The target, a winged helix-turn-helix DNA-binding protein or domain from Halobacteria: MSIRNQQSMGFDRKEIDDKILDVLTEGRNVPSNIADELDVTRQYVQQRLQLLEAADYVQNIGRGVYELIEDPREEETHNEE

The starting design, an antibody Fv: VH: QVQLQESGPGLVKPSETLSLTCTVSGFSVNDYGNHWVRQAPGKGLEWLGVIYDGDVTFYNTPFTSRLTISVDTSKNQFSLKLSSVTAADTAVYYCARDDGTAFDHWGQGTLVTVSS VL: EIVLTQSPDFQSVTPKEKVTITCRASQSVSKHLHWYQQKPDQSPKLLIKHASTLESGIPSRFSGSGSGTDFTLTINSLEAEDAATYYCQQTDSDNLTFGQGTKLEIK

Co-folded model of the target and the binder:
Amino acid sequence: MSIRNQQSMGFDRKEIDDKILDVLTEGRNVPSNIADELDVTRQYVQQRLQLLEAADYVQNIGRGVYELIEDPREEETHNEE
Amino acid sequence: QVQLQESGPGLVKPSETLSLTCTVSGFSVNDYGNHWVRQAPGKGLEWLGVIYDGDVTFYNTPFTSRLTISVDTSKNQFSLKLSSVTAADTAVYYCARDDGTAFDHWGQGTLVTVSS
Amino acid sequence: EIVLTQSPDFQSVTPKEKVTITCRASQSVSKHLHWYQQKPDQSPKLLIKHASTLESGIPSRFSGSGSGTDFTLTINSLEAEDAATYYCQQTDSDNLTFGQGTKLEIK
Repeated sequence: MSIRNQQSMGFDRKEIDDKILDVLTEGRNVPSNIADELDVTRQYVQQRLQLLEAADYVQNIGRGVYELIEDPREEETHNEE
Repeated sequence: QVQLQESGPGLVKPSETLSLTCTVSGFSVNDYGNHWVRQAPGKGLEWLGVIYDGDVTFYNTPFTSRLTISVDTSKNQFSLKLSSVTAADTAVYYCARDDGTAFDHWGQGTLVTVSS
Repeated sequence: EIVLTQSPDFQSVTPKEKVTITCRASQSVSKHLHWYQQKPDQSPKLLIKHASTLESGIPSRFSGSGSGTDFTLTINSLEAEDAATYYCQQTDSDNLTFGQGTKLEIK
């Protein structure tokens, strides 16, 4: 079992994470813009991004810019069998 | 019913550590931002810091060297420790919950006096 | 640090009058500005979030407006129970701040 699969099995995704992932599906973004678009605090977005990064779903590619690596919702779809 | 309640000693000696606990009910401490705010007698509100699930914390800049916020998920509690206190740390201390936007519920507050 | 400056610091007001309180931020906070009411010997109570969204259970005589650096809390037809201190708060940065407060007294 890969480290990625074990982390994704333990990640407790919140409703806000789906909204963050939707934003990042459209392209790279920064916490302040994500917070403005989702009408939540920058602290909350930062906290969720740190957890998503630890689970290898997103990454900080420098200067606080985040990009999507892997969408966990696609993994859930494939596992429904 | 959502409730937050502060507890801890009301009197702390200078140079010691102020320690408070917020007990929450009606929600899980893991699902919200958990803040500490204080108010010196006759003064305004001062934000101290927050803890989110995953031990992610943010502290108000002047407190970064003295402040620790922690959570005990099994007791549905979060706590504040403020080291090296002086008379300037005398205040009413509030815990508060953020709903992702603003502080929608607050504890009743507890007065902590720093005095010899 | 984002400094929030409220005006006025204190105001004595006749019942049924319209009251306006302002909050000016030292830099743009977008709409991430919230208003709280604190009555004597009580904890603060959320009135308005995101500059203009009235919190559930708050009377419609309270309203908020603004974006960027200039924000206003308005109380239409002030009632006696509105005697309190009002605070603005920004959540646009990782270091949250409150305004210094505006105390309203009823004549």

The site centred on a target loop, D39 to T41, and the helices on either side, one carrying D36 and the other R42, Q43, Y44 and Q47. VH Y52, VH F58 and VL L96 surrounded target Q43, while the VH G100 backbone paired with that of target T41. VL H32 and VL H50 faced the acidic target residues D36 and D39, and VH D31 formed a salt bridge with target K14.

Binder residues are marked VH or VL, and numbering is sequential along each chain. All structures and binding effects here were computed, and none was measured.

## Variant 1: VH V50Y

VH V50, in CDR-H2, only grazed target Q43 before it was mutated to tyrosine. In a word, the prediction for VH V50Y was worse, and by a wide margin.

The variant could not be placed reliably on the target, so its contacts were unknown. A large ring may not have fitted in the already crowded space around target Q43. The starting design remained the running best.

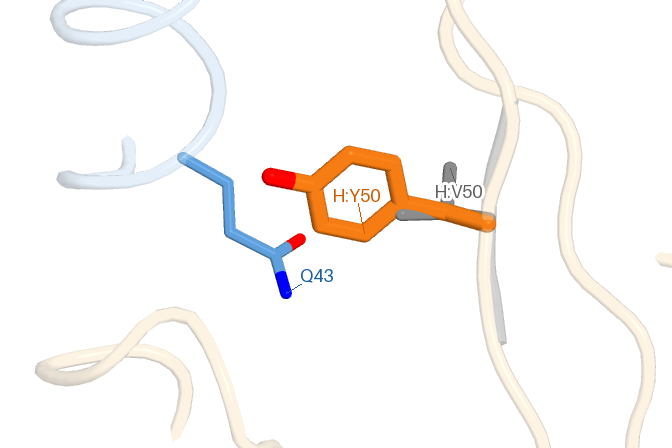
VH V50Y laid onto the earlier design's pose, with the old side chain in gray, the new one in orange and target Q43 in blue. Here and below, any dashes link polar atoms that lie close in one sampled model; some don't hold up in repeat predictions, and the text doesn't count them.

## Variant 2: VH H35F

VH H35, in CDR-H1, also had only marginal contact with target Q43, and was replaced by phenylalanine. The VH H35F variant was predicted to be a worse binder than the running best.

No dependable pose emerged, and the mutation was dropped. Phenylalanine is somewhat larger than histidine and lacks its hydrogen-bonding nitrogens, and either difference could have mattered.

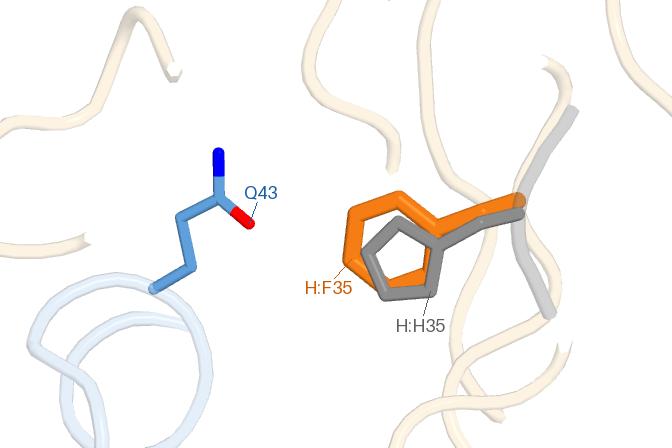
VH H35F beside target Q43.

## Variant 3: VL H50M

VL H50, in CDR-L2, lay against target D39 and hydrogen-bonded to its backbone. For VL H50M, the computed call was better binding.

Methionine gave up the hydrogen bond but kept the packing, and VL K31 gained a salt bridge with target D39. A flexible side chain may have left the aspartate freer to reach the lysine. This variant became the running best.

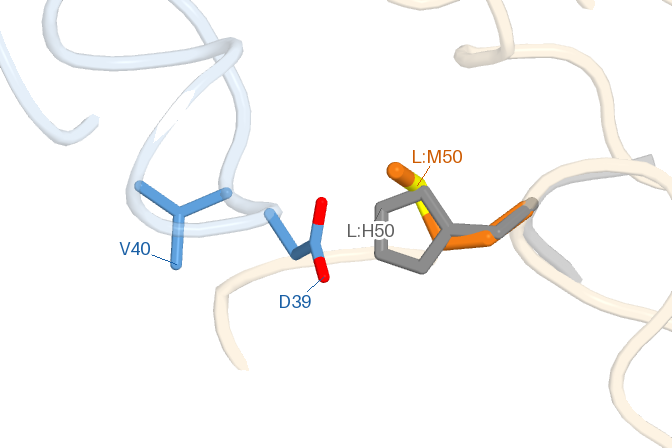
VL H50M with target D39 and V40.

## Variant 4: VH G100Q

VH G100, in CDR-H3, held target T41 through a hydrogen bond between backbones. Built from the running best, the VH G100Q variant was modelled as the stronger binder.

Glutamine preserved that bond and laid its side chain against target V40 and Y44, although VH T101 lost its hydrogen bond to the target D39 backbone. Covering this largely nonpolar patch, which glycine could not do, probably outweighed the loss. The mutation was carried forward.

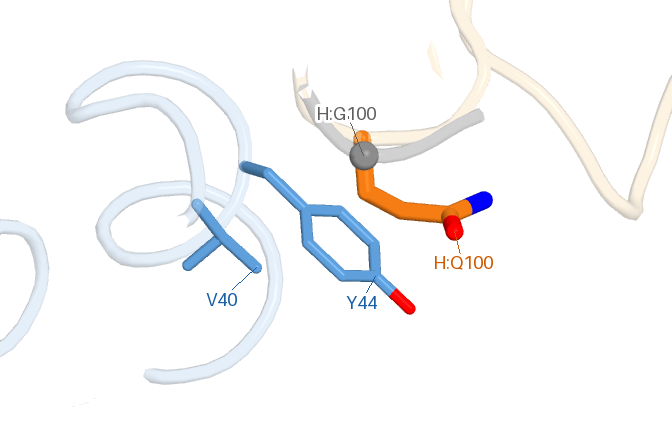
VH G100Q with target V40 and Y44.

## Variant 5: VL T91R and VL S93D

Two CDR-L3 residues changed together: VL T91, which rested on target T41, and VL S93, which brushed target R42 and Q43. As far as predicted binding went, VL T91R with VL S93D was strongly detrimental.

The new contacts looked attractive. VL R91 still met target T41 and hydrogen-bonded to target Q43, while VL D93 formed a salt bridge with target R42. However, target D36 lost a hydrogen bond from VL S30 and packing from VL H32. The pair may have displaced CDR-L1, though neither mutation could be blamed alone. Both were discarded.

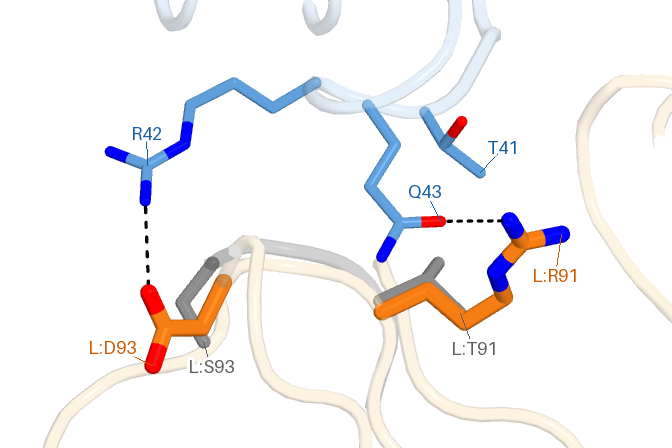
VL T91R and VL S93D with target T41, R42 and Q43.

## Variant 6: VH Q100G and VL H32Y

VH Q100, which covered target V40 and Y44 and bonded to the target T41 backbone, reverted to glycine. VL H32, which lay against target D36 and hydrogen-bonded to it, became tyrosine. Summed up briefly, the prediction for the pair was far worse.

The modelling gave no trustworthy complex. The reversion presumably surrendered the packing gained in variant 4, but this variant could not separate that cost from the effect of the tyrosine. The running best stood.

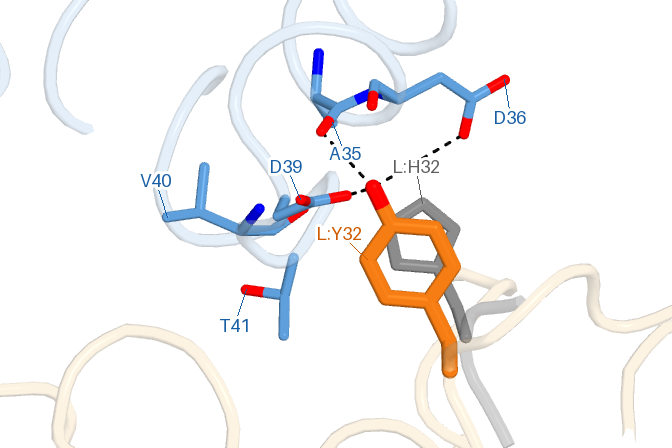
VL H32Y with target A35, D36, D39, V40 and T41.

## Variant 7: VH F58M and VH T101G

VH F58, in CDR-H2, sat against target Q43 and Q46, whereas VH T101 only skimmed the target loop from D39 to T41. The variant combining VH F58M and VH T101G was predicted to be a much worse binder than the running best.

Its position on the target was uncertain. Losing a flat ring and loosening CDR-H3 with a glycine were both plausible causes, and neither mutation was kept.

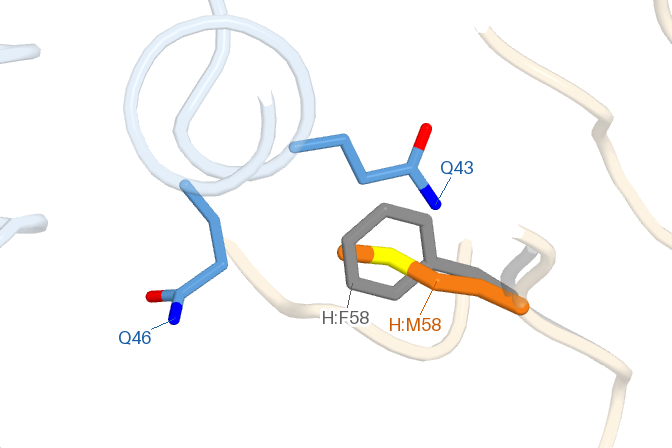
VH F58M laid onto the earlier design's pose, with target Q43 and Q46.

## Variant 8: VL H32Y

VL H32, the CDR-L1 partner of target D36, was now mutated with VH Q100 left in place. For VL H32Y alone, the computed call was worse binding.

Tyrosine hydrogen-bonded to the backbone of target A35 and V40 and pressed against target D36 and V40. Around it, VL S30 lost its bond to target D36, VL T91 left target T41, and the salt bridge to target R42 passed from VL D94 to VL D92. The larger ring seemed to win its contacts at its neighbours' expense, and histidine stayed.

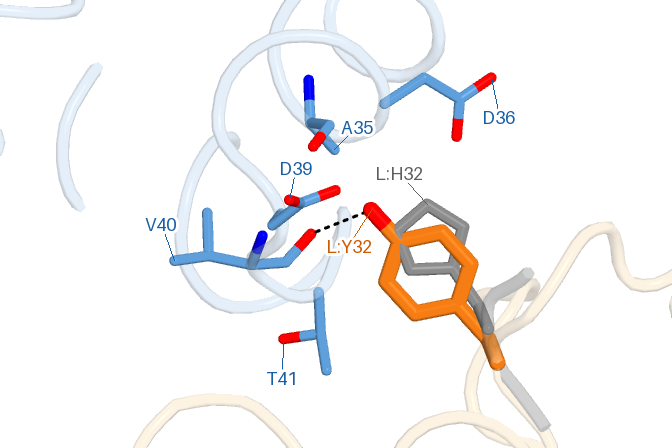
The single mutation VL H32Y with target A35, D36, D39, V40 and T41.

## Variant 9: VH Y52I and VH F58Y

VH Y52 lay across target Q43, Y44 and Q47, hydrogen-bonding to the first, and VH F58 covered target Q43 and Q46. The variant with VH Y52I and VH F58Y was built from the running best, and was modelled as by far the weaker binder.

No reliable pose was available to explain this. Isoleucine probably could not replace the broad face and hydroxyl of VH Y52, but the other mutation may have contributed. Neither was carried forward.

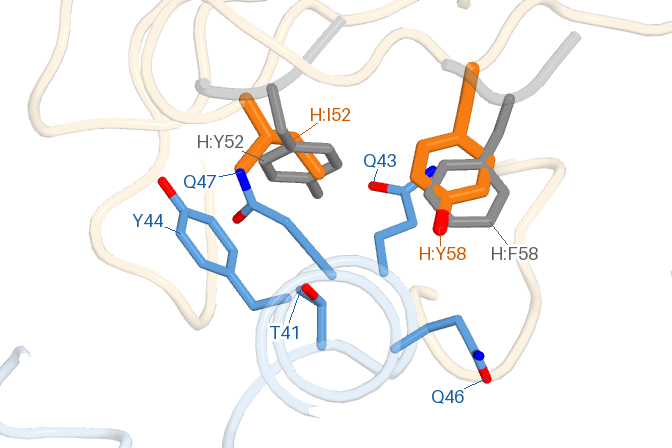
VH Y52I and VH F58Y with target T41, Q43, Y44, Q46 and Q47.

## Variant 10: VL L96H

VL L96, in CDR-L3, offered a nonpolar surface to target Q43. As far as binding the target went, VL L96H was predicted to be detrimental.

Histidine kept that contact and added a hydrogen bond to target Q43, which also came to rest on VH W47. Yet packing was lost between VL H32 and target D36, and between VL T91 and target T41. The new bond may not have repaid those losses and the cost of removing a polar ring from water. Leucine was retained.

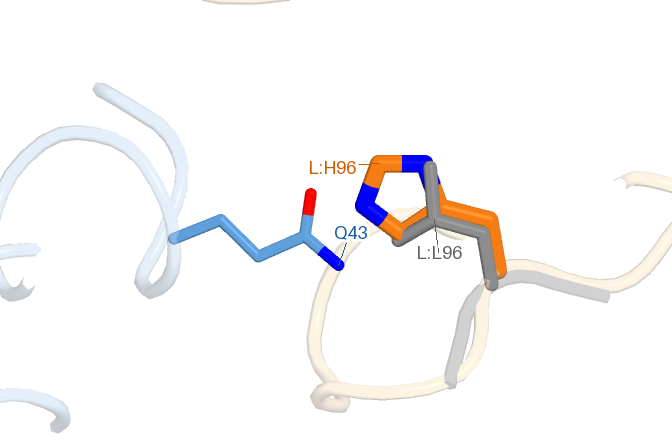
VL L96H with target Q43.

## Variant 11: VH F58N

The ring of VH F58, which spanned target Q43 and Q46, was exchanged for a small polar amide. Put shortly, the prediction for VH F58N was much worse.

Asparagine scarcely reached target Q43 and lost target Q46 altogether. A new contact between VH W47 and target Q43 did not compensate. Because this mutation came alone, it suggested that the broad ring was a major support of the interface. The running best was unchanged.

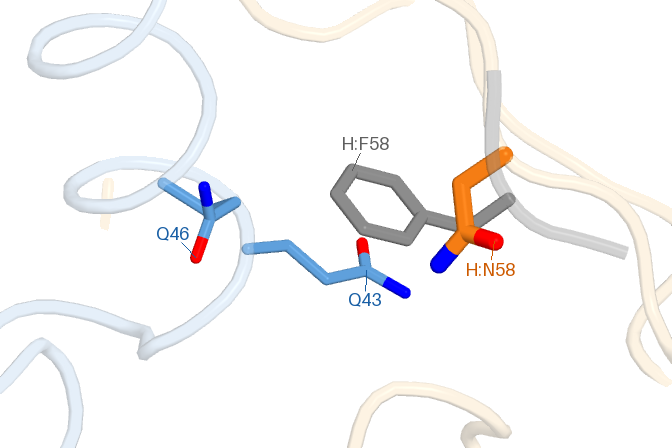
VH F58N with target Q43 and Q46.

## Variant 12: VH D53E and VH Q100H

VH D53, in CDR-H2, made a backbone hydrogen bond with target Q47, and VH Q100 engaged target V40, T41 and Y44. The variant carrying VH D53E and VH Q100H was predicted to be a better binder than the running best.

Glutamate, longer by one methylene, kept the backbone bond, formed salt bridges with target K14 and R48, and touched target L51. Histidine reproduced the contacts of the glutamine. The added reach of the acid was the likelier explanation, but neither mutation was tested alone. Both entered the running best.

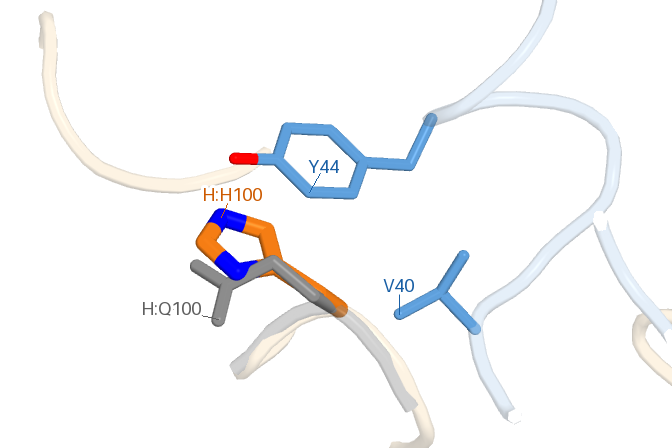
VH Q100H with target V40 and Y44.

## Variant 13: VH H100M and VL H32W

VH H100 covered target V40 and Y44 and paired with the target T41 backbone, while VL H32 hydrogen-bonded to target D36. For VH H100M with VL H32W, the computed call was worse binding.

Methionine preserved the contacts at its position, and tryptophan kept the bond to target D36 while spreading over target D39, V40 and T41. Elsewhere, VH E53 lost its backbone bond with target Q47, VL S30 its bond to target D36, and VL T91 its contact with target T41. The last two losses echoed VL H32Y, hinting that bulk there was again disruptive, although the methionine could not be cleared. Both mutations were dropped.

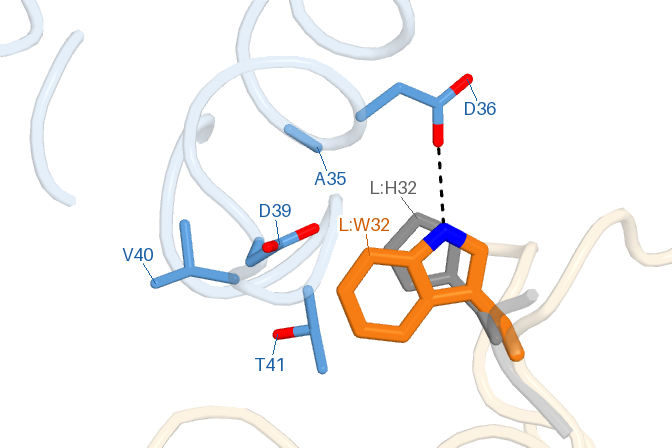
VL H32W with target A35, D36, D39, V40 and T41.

## Variant 14: VH F58Y

VH F58, lying on target Q43 and Q46, received a hydroxyl group as the only change. Built from the running best, the VH F58Y variant was modelled as the weaker binder.

Tyrosine stayed against target Q43 but exchanged packing with target Q46 for a hydrogen bond. The salt bridge to target R42 again moved from VL D94 to VL D92. Together with the larger penalty for asparagine, this suggested that the position needed a ring and did best with a nonpolar one. Phenylalanine was kept.

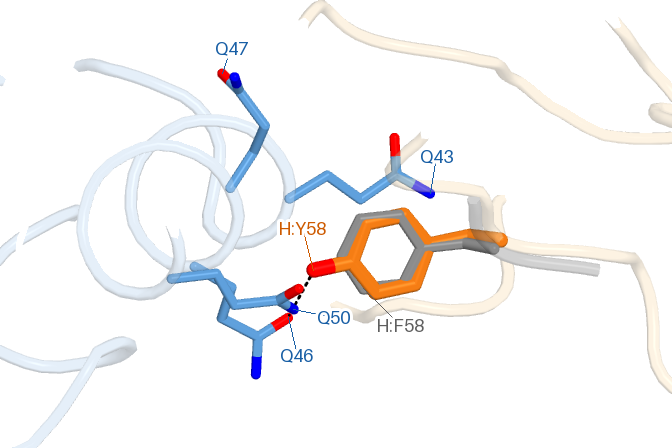
VH F58Y with target Q43, Q46, Q47 and Q50.

## Variant 15: VH Y52L

VH Y52 hydrogen-bonded to target Q43 and stretched over target Q43, Y44 and Q47. As far as expected binding went, VH Y52L was detrimental.

Leucine still met target Y44 and Q47 but lost both interactions with target Q43. A shorter aliphatic side chain apparently could not span this stretch of helix, a reading consistent with the isoleucine in variant 9. The mutation was not adopted.

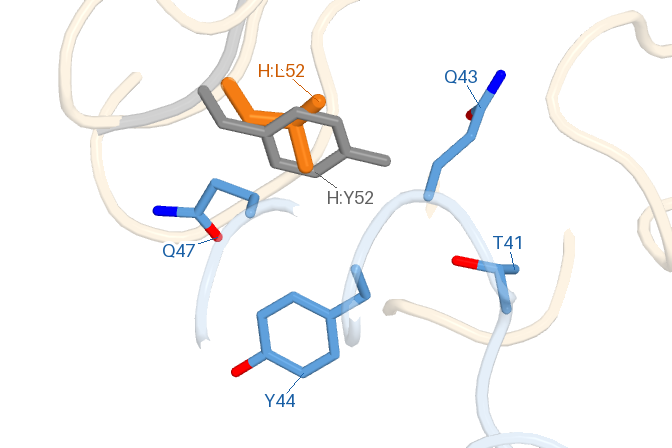
VH Y52L with target T41, Q43, Y44 and Q47.

## The final design and the target's preferences

The overall best was variant 12, which differed from the start by VH D53E, VH G100H and VL H50M and was predicted to bind far better.

Its sequence: VH: QVQLQESGPGLVKPSETLSLTCTVSGFSVNDYGNHWVRQAPGKGLEWLGVIYEGDVTFYNTPFTSRLTISVDTSKNQFSLKLSSVTAADTAVYYCARDDHTAFDHWGQGTLVTVSS VL: EIVLTQSPDFQSVTPKEKVTITCRASQSVSKHLHWYQQKPDQSPKLLIKMASTLESGIPSRFSGSGSGTDFTLTINSLEAEDAATYYCQQTDSDNLTFGQGTKLEIK

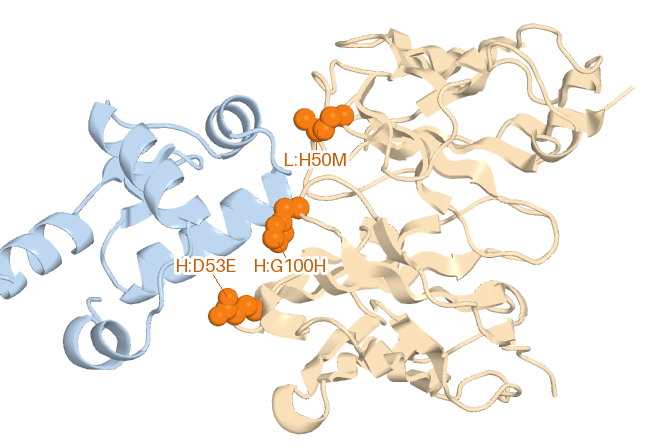
The whole final complex, with the target in pale blue, the binder in pale orange and the side chains that differ from the start as orange spheres.

The predictions favored preserving the enclosure around target Q43, with tyrosine at VH 52, phenylalanine at VH 58 and leucine at VL 96. Gains came outside that core. Methionine suited VL 50 beside target D39, and VH 100 did well with glutamine or histidine covering target V40 and Y44 while its backbone held target T41. Glutamate at VH 53 reached target K14 and R48, although its benefit was seen only alongside VH H100.

The predictions disfavored larger rings at VH 35, VH 50 and VL 32, nonaromatic replacements at VH 52 and VH 58, and the charged pair at VL 91 and VL 93. A new hydrogen bond or salt bridge did not improve predicted binding when it came with the loss of VL S30's bond to target D36 or VL T91's packing against target T41.